# Fitting a minibinder to lysophospholipase L2 PldB

A phenylalanine sits in a target loop just past a helix rich in hydrophobic side chains, with lysines in the loops on either side of that helix. This site belongs to lysophospholipase L2 PldB from Eubacteriales, a hydrolase of the alpha/beta superfamily. Every structure and effect described here comes from computational modelling and scoring of the interface, and none has been confirmed by experiment.

Target sequence: MCKNIKKTIAIFTMMVLMTLCFELPYQQVFAFDKTSLEGIYVSEENYEEKMKDIVEPYIDNIKETGFVQGQEGIDIYYEMYKLNDSKGNIVISHGFSESLEKYNEIIYYFLNQGYSVFGLEHRGHGRSGSLGVKDKSQINVKDFEHYVLDLKELMDKVVMPNSDGEKVFLFAHSMGGGIGSKFLEEYPEYFDAAVLTSPMLEINTGKVPSSIVKLIANTSVALSFGDKYIAGQGKYDDTYDLKGSDTSSDARCRYYHNIVSGNEELQRGGASYNWLQTSIYATKEITNKENAAKVEIPVILMQADKDDFVRPGGQNNFTKYAQDCDKVFYEESKHGIFRENDKILHEYLNNLFAFYEANL

Starting binder: MSDDDDEKRAKMEKLDAAAEVVQEIKRMGEDALEEAGDDEEEREVGEILLSVYDDFRPELVEKYQKVKEDLDDDDDDDDDDDDDD

A model of the two together, with the target as the first chain:
């Protein structure tokens, strides 16, 4: 009787200890949750008022702006949000047709978490000016490497001199994720870790075979009309379109739409065949096994379920070949995970900040 | 032949190659529409390819006309060499 009772107590005690140990590591993986941002989160309800009255004044009070001289003498606009006693630095690489205003909310969260923030506007975007030929809103780049070299100039002239010897992290979205990935492959010494959100590593060409799209792009450039808009694309159109947008959040979609609609300098439309050609070749190079394997730093790749802009195949290959890359899948999310509805966004932010803090 | 004539011939050969690609795109688009039936995705492929053809065709025609005009102008100017006056 006493032996059986002691054996039962010992088994129960061991089960409790194993449960505690298991839960502690499991809870530690989810330890960076919304509680650190509780009261800071901007809900979709009254979103525009909160952004205008709280977020924009907060980040604008910290913001410094300037230019670096990019490839071919193009001035590249940047923003710097430098904190005293920051715990680290985050560099934003934005996506196709975007400006840094699309990142106002996430910059607010980065600053509240104690990170200094840097961002550029890629050549042909926003305050870095237009490279359009058909009109000012056209995205037109002949060499994808120029995007990478512009980012390198920002790193050399602004980010590294102002990092205070702290860790430097990449935050890259969409086209900016393609640029960021290529940067990581070519210049491995700059970033300590990277978050790639819906990176453009395989362009969605719909049902047209990719070899035919490549042939179309090559032919247009060979005929010296690579400056023409890609078929079905055109100049900036200020029609509000939530369904066609990168987010399911009407509040977040409308906020950024209204900013761009009210500011011609930020207005961008579709791309040229030049951009298509150089981007197809770049995404093939980036996702090549040999090239992706050059990325040795920790990377987390955030993959959207309902992405109409980029295909998952290139992202899957990059995750497979990079040395230390984890992939997180966001069910029901559209392309713009970092600006999705509150449910998706809060889970995304928990994973993002847990990743950055683990790499400090 | 002059270096100028060789350069114009090379431009025409480039345009001829591009025209073959553009005609192939047209044929693929037409074939996709014929094969589609009730398949909306195949019909969309056909419509996209024909849209590309519609965009490329005027550019090709314009390029051909420019090369032909340059060739005709140079030939008219060069014909004065046949006179021994």
């Amino acid at each position: 009787m006493c032996k059986n009772i002691k054996k039962t107590i010992a088994i129960f005690t061991m089960m409790v200890l194993m449960t505690l140990c298991f839960e502690l590591p499991y809870q530690q993986v989810f330890a960076f949750d919304k509680t650190s941002l509780e009261g800071i989160y901007v809900s979709e309800e009254n979103y525009e008022e909160k952004m205008k009255d709280i977020v924009e004044p907060y980040i604008d009070n910290i913001k410094e702006t300037g230019f670096v001289q990019g490839q071919e003498g193009i001035d590249i606009y940047y923003e710097m949000y430098k904190l005293n006693d920051s715990k680290g630095n985050i560099v934003i690489s934005h996506g196709f047709s975007e400006s840094l205003e699309k990142y106002n909310e996430i910059i607010y969260y980065f600053l509240n978490q104690g990170y200094s923030v840097f961002g550029l506007e890629h050549r042909g975007h926003g305050r870095s000016g237009s490279l359009g030929v058909k009109d000012k809103s056209q995205i037109n780049v002949k060499d994808f490497e120029h995007y990478v070299l512009d980012l390198k100039e920002l790193m050399d002239k602004v980010v590294m001199p102002n990092s205070d010897g702290e860790k430097v992290f990449l935050f890259a979205h969409s086209m900016g994720g393609g640029i960021g990935s290529k940067f990581l492959e070519e210049y491995p010494e700059y970033f300590d870790a990277a978050v790639l959100t819906s990176p453009m590593l395989e362009i969605n060409t719909g049902k047209v075979p990719s070899s035919i799209v490549k042939l179309i792009a090559n032919t247009s450039v060979a005929l010296s009309f690579g400056d023409k808009y890609i078929a079905g694309q055109g100049k900036y159109d200020d029609t509000y379109d939530l369904k066609g947008s990168d987010t399911s959040s009407d509040a977040r979609c409308r906020y950024y739409h209204n900013i761009v609609s009210g500011n011609e300098e930020l207005q961008r439309g579709g791309a040229s065949y030049n951009w298509l050609q150089t981007s197809i070749y770049a995404t093939k190079e980036i996702t090549n096994k040999e090239n992706a394997a050059k990325v040795e730093i920790p990377v987390i790749l955030m993959q959207a379920d309902k992405d109409d802009f980029v295909r998952p195949g290139g992202q899957n290959n990059f995750t497979k070949y990079a040395q230390d890359c984890d992939k997180v899948f966001y069910e029901e999310s559209k392309h713009g995970i970092f600006r999705e509805n509150d449910k998706i966004l809060h889970e995304y932010l928990n994973n993002l900040f847990a990743f950055y803090e683990a790499n400090l | 032949m002059s270096d100028d004539d060789d350069e114009k011939r090379a431009k025409m050969e480039k345009l001829d190659a591009a025209a073959e690609v553009v005609q192939e795109i047209k044929r693929m688009g037409e074939d996709a529409l014929e094969e589609a039936g009730d398949d909306e995705e195949e019909r969309e492929v056909g419509e996209i390819l024909l849209s590309v053809y519609d965009d490329f065709r005027p550019e090709l025609v314009e390029k051909y006309q420019k090369v032909k005009e340059d060739l005709d102008d140079d030939d008219d100017d060069d014909d004065d060499d046949d006179d021994d006056d």

The binder has 85 residues, so all residues numbered above 200 are the target's. At the start, A18, V21, I25 and M28 of the binder's first helix lie along the target helix from L223 to I212. The second binder helix runs from target K207 and V208, past I216, to F225 and K228.

## E to D at position 59

Binder E59, in the second helix, forms a salt bridge with target K228. What happens when it is shortened to aspartate?

Result: The replacement is predicted to improve binding, and the variant becomes the running best. D59 keeps the salt bridge and the contact with target F225 but stops packing against K228. That lysine now also pairs with binder D55 and rests against binder F56, which loses its contact with target T219. The shorter acid may let the lysine settle among more partners.

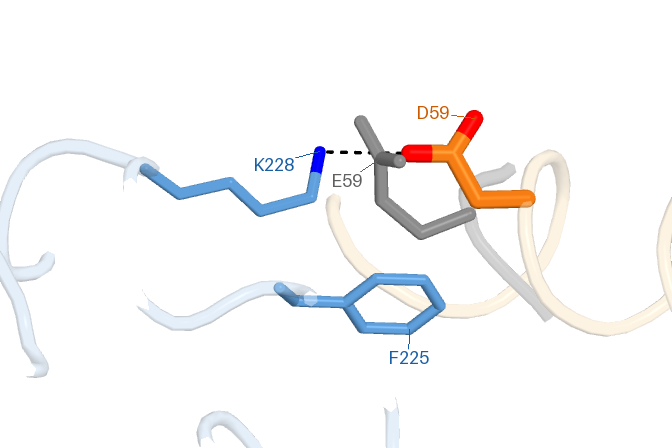
E to D at position 59 near target F225 and K228, with the old side chain in gray, the new one in orange and target residues in blue. Throughout, dashed lines are the polar contacts of just the one model drawn; some don't hold up in repeat predictions, and the text doesn't count them.

## L to I at position 60

Binder L60, next along the helix, only grazes target L223 and F225. Does changing it to its isomer matter?

Result: This variant scores far below the running best, so leucine stays. The binder cannot be placed reliably on the target, leaving no new contacts to compare. Isoleucine branches closer to the backbone and generally suits helices less well, but the light contacts of L60 do not explain so large a drop.

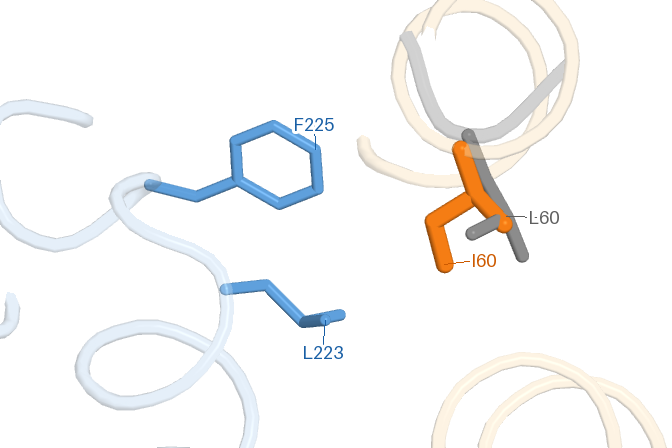
L to I at position 60, with target L223 and F225.

## E to A at position 41

Early in the second helix, binder E41 lies against target K207. How does alanine fare there?

Result: Alanine is predicted to diminish binding and is not kept. A41 still touches K207, so the contacts alone do not account for the loss. One plausible cause is the removal of a negative charge beside the lysine, with which E41 forms a salt bridge in the starting design.

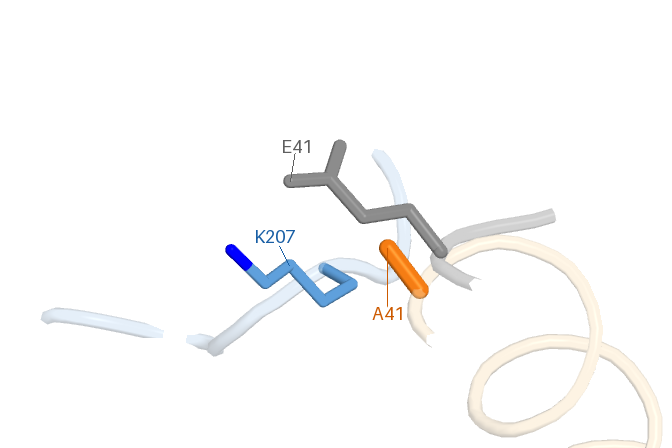
E to A at position 41, beside target K207.

## A to Y at position 32

Binder A32, in the first helix, has no consistent contact with the target. What does a much larger tyrosine do?

Result: The replacement is predicted to be helpful and is carried forward. Y32 reaches just far enough to brush target P209 and I212. Its ring may cover a little hydrophobic surface that alanine cannot reach, although such faint contacts make this a tentative explanation.

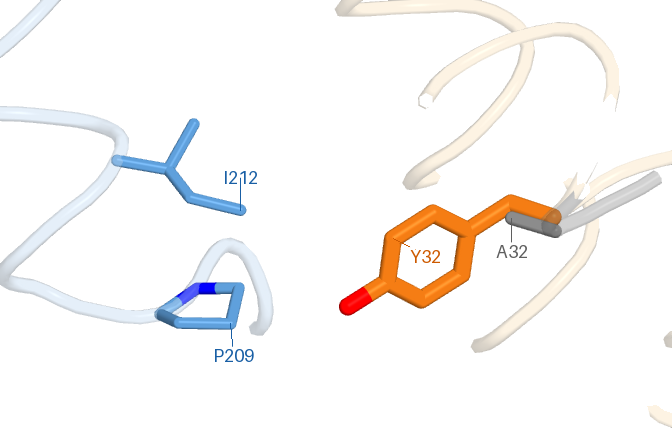
A to Y at position 32, with target P209 and I212.

## V to S at position 45

In the second helix, binder V45 rests on target K207 and V208. What follows from putting a small, polar serine in its place?

Result: Serine is predicted to impair binding, and the running best is unchanged. S45 stays against K207 and hydrogen-bonds to its backbone, but loses V208. Binder Y32 also bonds to that backbone, and binder D39 takes over the K207 salt bridge from E41. Meanwhile, binder I48 shifts from target V208 to A231, and binder D55 stops packing against K228. The new hydrogen bonds apparently fail to make up for the hydrophobic contact lost around V208.

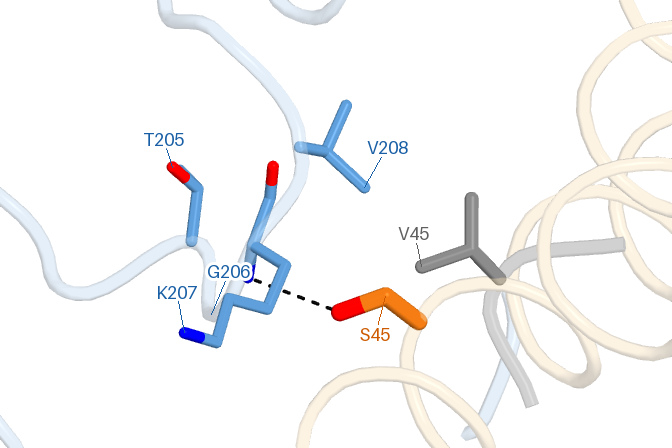
V to S at position 45, alongside target T205, G206, K207 and V208.

## L to V at position 15, F to T at position 56 and L to T at position 60

Binder L15, in the first helix, skims target L223. In the second helix, L60 sits against L223, while F56 meets target S220, F225, K228 and Y273. What is the effect of making all three smaller?

Result: Together the replacements are predicted to be very harmful, and none is kept. No dependable bound arrangement emerges. Exchanging large hydrophobic side chains for small, polar threonines probably removes much of the packing at this end of the site, but the variant cannot show how much each replacement costs.

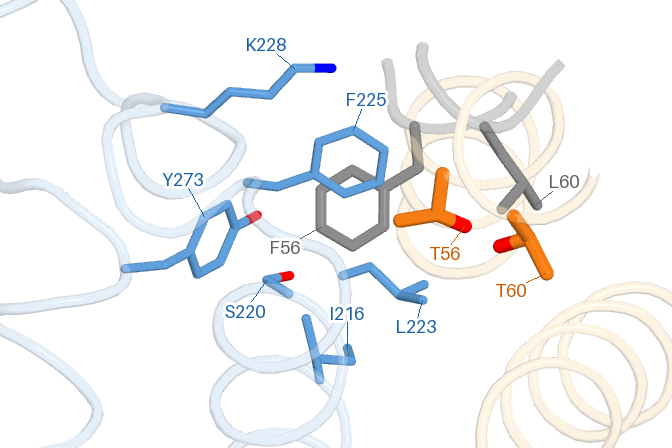
F to T at position 56 and L to T at position 60, with target I216, S220, L223, F225, K228 and Y273.

## F to L at position 56

Leucine is hydrophobic like phenylalanine but has no ring. How does it compare at binder position 56 when nothing else changes?

Result: Leucine is predicted to diminish binding sharply, so F56 remains. L56 still touches target F225 and K228 but no longer reaches S220 or Y273. Hydrophobicity alone seems insufficient here, where a broad, flat ring can span the space between the target's F225 and Y273.

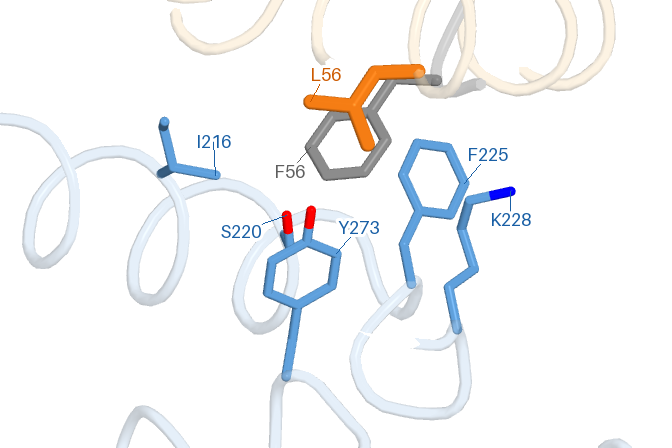
F to L at position 56, among target I216, S220, F225, K228 and Y273.

## D to W at position 59

Binder D59 lies against target F225 and pairs with K228. What happens if a large aromatic side chain takes its place?

Result: The tryptophan variant scores far below the running best, and D59 is retained. The modelled complex is too uncertain for its contacts to be read. Tryptophan cannot form the salt bridge and may be too bulky for the space, and either could contribute.

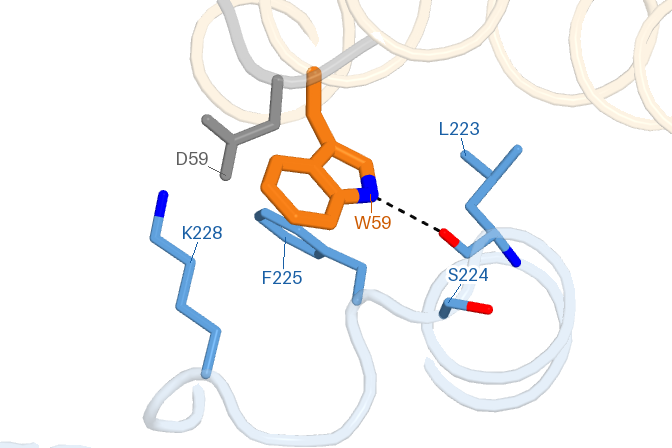
D to W at position 59, near target L223, S224, F225 and K228.

## I to T at position 48

Binder I48, in the second helix, contacts target V208. How does threonine, similarly branched but smaller and polar, perform?

Result: Threonine is predicted to be harmful and is set aside. T48 still meets V208, but binder I25 in the other helix loses its contact with target I216. A smaller, less hydrophobic side chain probably fills this region less well, and the effect may spread to nearby packing.

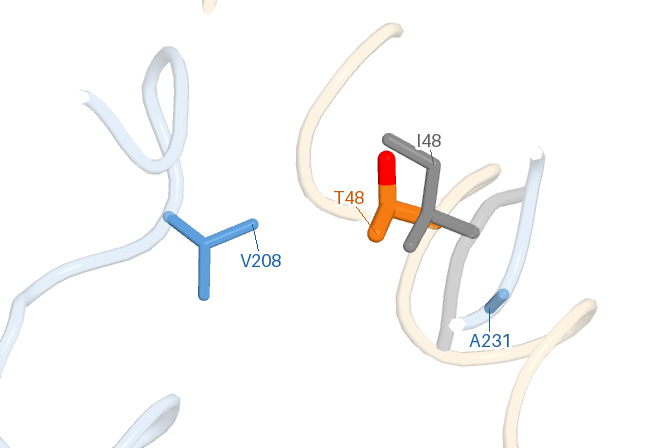
I to T at position 48, with target V208 and A231.

## F to M at position 56

Methionine is long, flexible and nonpolar. What does it do in place of the binder's F56?

Result: The replacement is predicted to impair binding severely and is not adopted. M56 keeps only target S220, giving up F225, K228 and Y273, and binder D55 no longer packs against K228. As with leucine, the loss suggests that the ring's shape matters for touching these target residues at once.

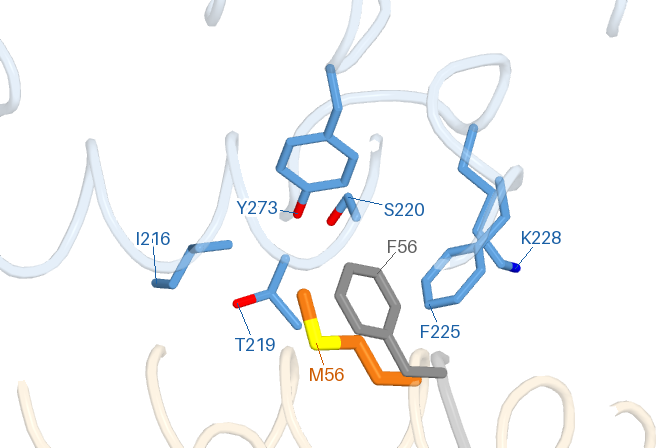
F to M at position 56, among target I216, T219, S220, F225, K228 and Y273.

## E to F at position 24, V to S at position 45 and I to W at position 48

This variant places phenylalanine at a first-helix position with no lasting target contact, and serine and tryptophan in the second helix. How does the combination fare?

Result: It is predicted to boost binding, and all three replacements enter the running best. F24 gains a contact with target I212. Where I48 meets only V208, W48 also reaches target V213, I216, I230 and A231, and hydrogen-bonds to the A231 backbone.

S45 again gives up V208 and bonds to the backbone of target K207. Binder Y32 bonds to that backbone too and packs against the lysine, while D39 replaces E41 in the salt bridge. Binder D55 loses both its packing and its salt bridge with target K228.

Serine alone scores below the same running best, so the gain presumably depends on one or both aromatic residues. W48 may supply packing that serine gives up, but no variant separates its effect from that of F24.

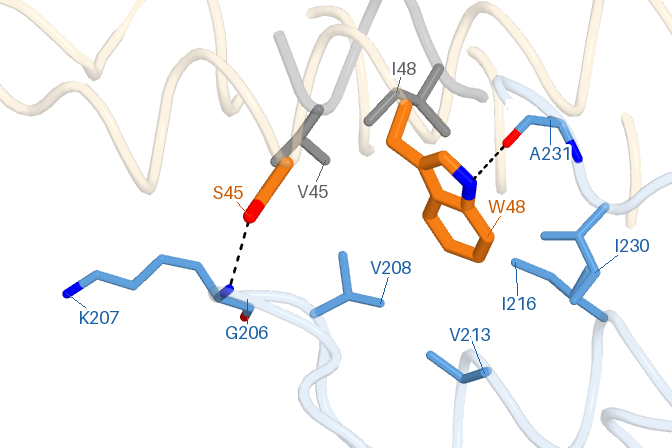
I to W at position 48 and V to S at position 45, with target G206, K207, V208, V213, I216, I230 and A231.

## D to N at position 55, L to I at position 60 and D to P at position 78

All three positions lie in the binder's second helix. What comes of removing two negative charges, one by introducing proline, while revisiting isoleucine at position 60?

Result: The set is predicted to be harmless but no real help, and the running best stands. D55 only brushes target K228, Y229 and A231, whereas N55 hydrogen-bonds to K228 and the Y229 backbone and packs against A231 and Y273. I60 keeps target L223 and adds F225, and binder F56 gains T219. Position 78 makes no consistent contact before or after.

More contacts therefore need not mean a better score. Isoleucine at position 60, so costly alone in an earlier design, is tolerated here, perhaps because of N55 or the replacements adopted since.

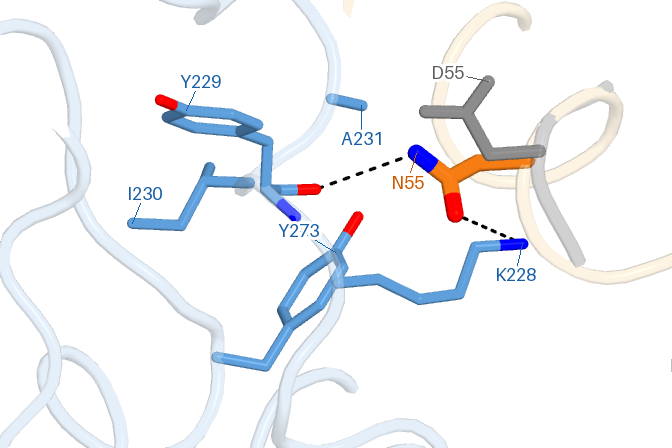
D to N at position 55, with target K228, Y229, I230, A231 and Y273.

## F to Y at position 56

Binder F56 now sits against target I216, S220, F225 and Y273. What does adding a hydroxyl to its ring do?

Result: Tyrosine scores below the running best, so phenylalanine stays. Y56 retains S220, F225 and Y273 and hydrogen-bonds to S220 and the I216 backbone, but stops packing against I216. Those bonds may not repay the cost of taking a hydroxyl out of water. The loss is milder than for leucine or methionine in an earlier design, consistent with a preference for a ring.

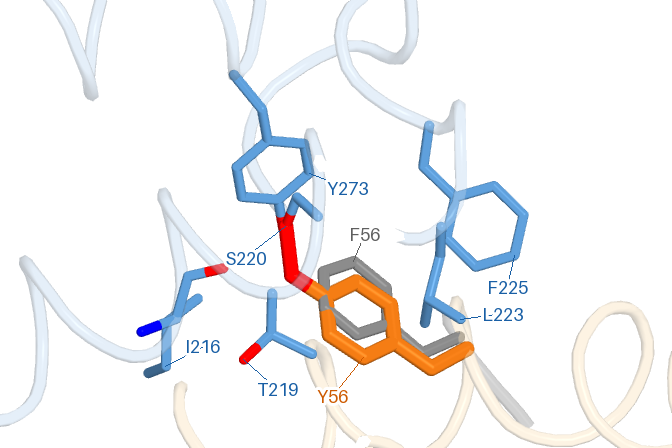
F to Y at position 56, among target I216, T219, S220, L223, F225 and Y273.

## D to R at position 31

What is the effect of reversing the charge of binder D31, in the first helix?

Result: The variant scores about level with the running best and is not carried forward. Neither aspartate nor arginine stays in contact with the target, which probably explains why the charge makes little difference.

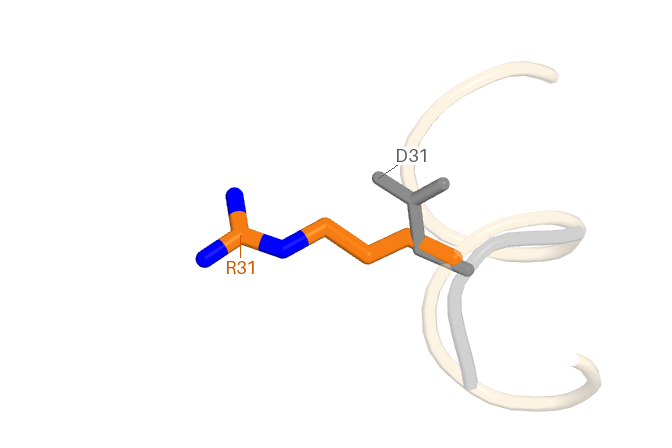
D to R at position 31, with no target residue near enough to be drawn.

## I to V at position 25, M to L at position 28 and V to T at position 52

Binder I25 and M28 in the first helix, and V52 in the second, face hydrophobic target residues. What happens when the first two are shortened and the third becomes polar?

Result: Predicted binding is essentially unchanged, and the running best is retained. V25 keeps the contact with target I216. L28 loses P209 and only grazes I212, while T52 holds I216 but loses A231. These positions seem to tolerate modest changes, although opposing effects could be cancelling out.

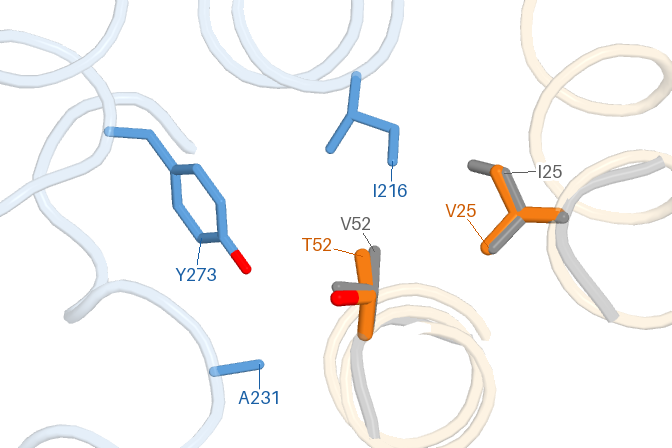
V to T at position 52 and I to V at position 25, with target I216, A231 and Y273.

## The overall best design

The best design combines E to F at position 24, A to Y at position 32, V to S at position 45, I to W at position 48 and E to D at position 59. It scores far above the starting design, and its interface is predicted with confidence.

Final binder: MSDDDDEKRAKMEKLDAAAEVVQFIKRMGEDYLEEAGDDEEERESGEWLLSVYDDFRPDLVEKYQKVKEDLDDDDDDDDDDDDDD

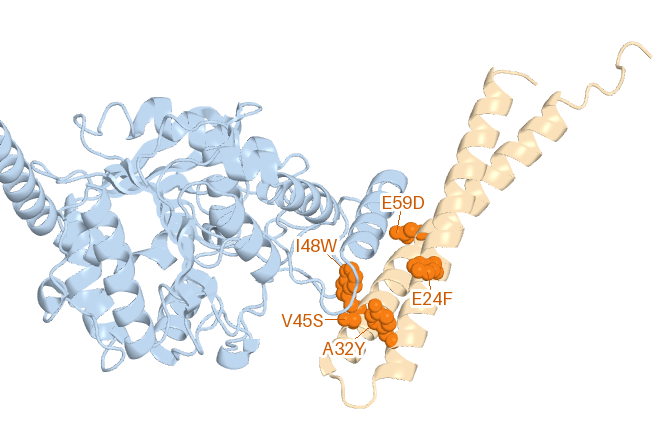
The whole final complex, with the target in pale blue, the binder in pale orange and side chains that differ from the start as orange spheres.

## What this target wants from a binder

The predictions favor a hydrophobic center with polar partners for the flanking lysines. The clearest preference is phenylalanine at binder position 56, against target I216, S220, F225 and Y273. Position 48 appears to suit a large hydrophobic side chain, with tryptophan reaching from target V208 to A231, though its support comes only from a combined variant. Binder A18, V21, F24, I25, M28, V52 and L60 cover the target helix with nonpolar surface.

At one edge, the predictions favor aspartate at position 59 to pair with target K228. At the other, they favor tyrosine at position 32 and keeping glutamate at position 41 near target K207, whose salt bridge in the best design comes from binder D39. Serine at position 45 bonds to the K207 backbone, but is part of a predicted gain only alongside F24 and W48.

The changes to avoid, by these predictions, are removing or hydroxylating the ring at position 56, tryptophan at 59, alanine at 41, threonine at 48, and serine at 45 or isoleucine at 60 as lone replacements. On this surface, an added hydrogen bond is generally predicted to be a poor trade for lost hydrophobic packing.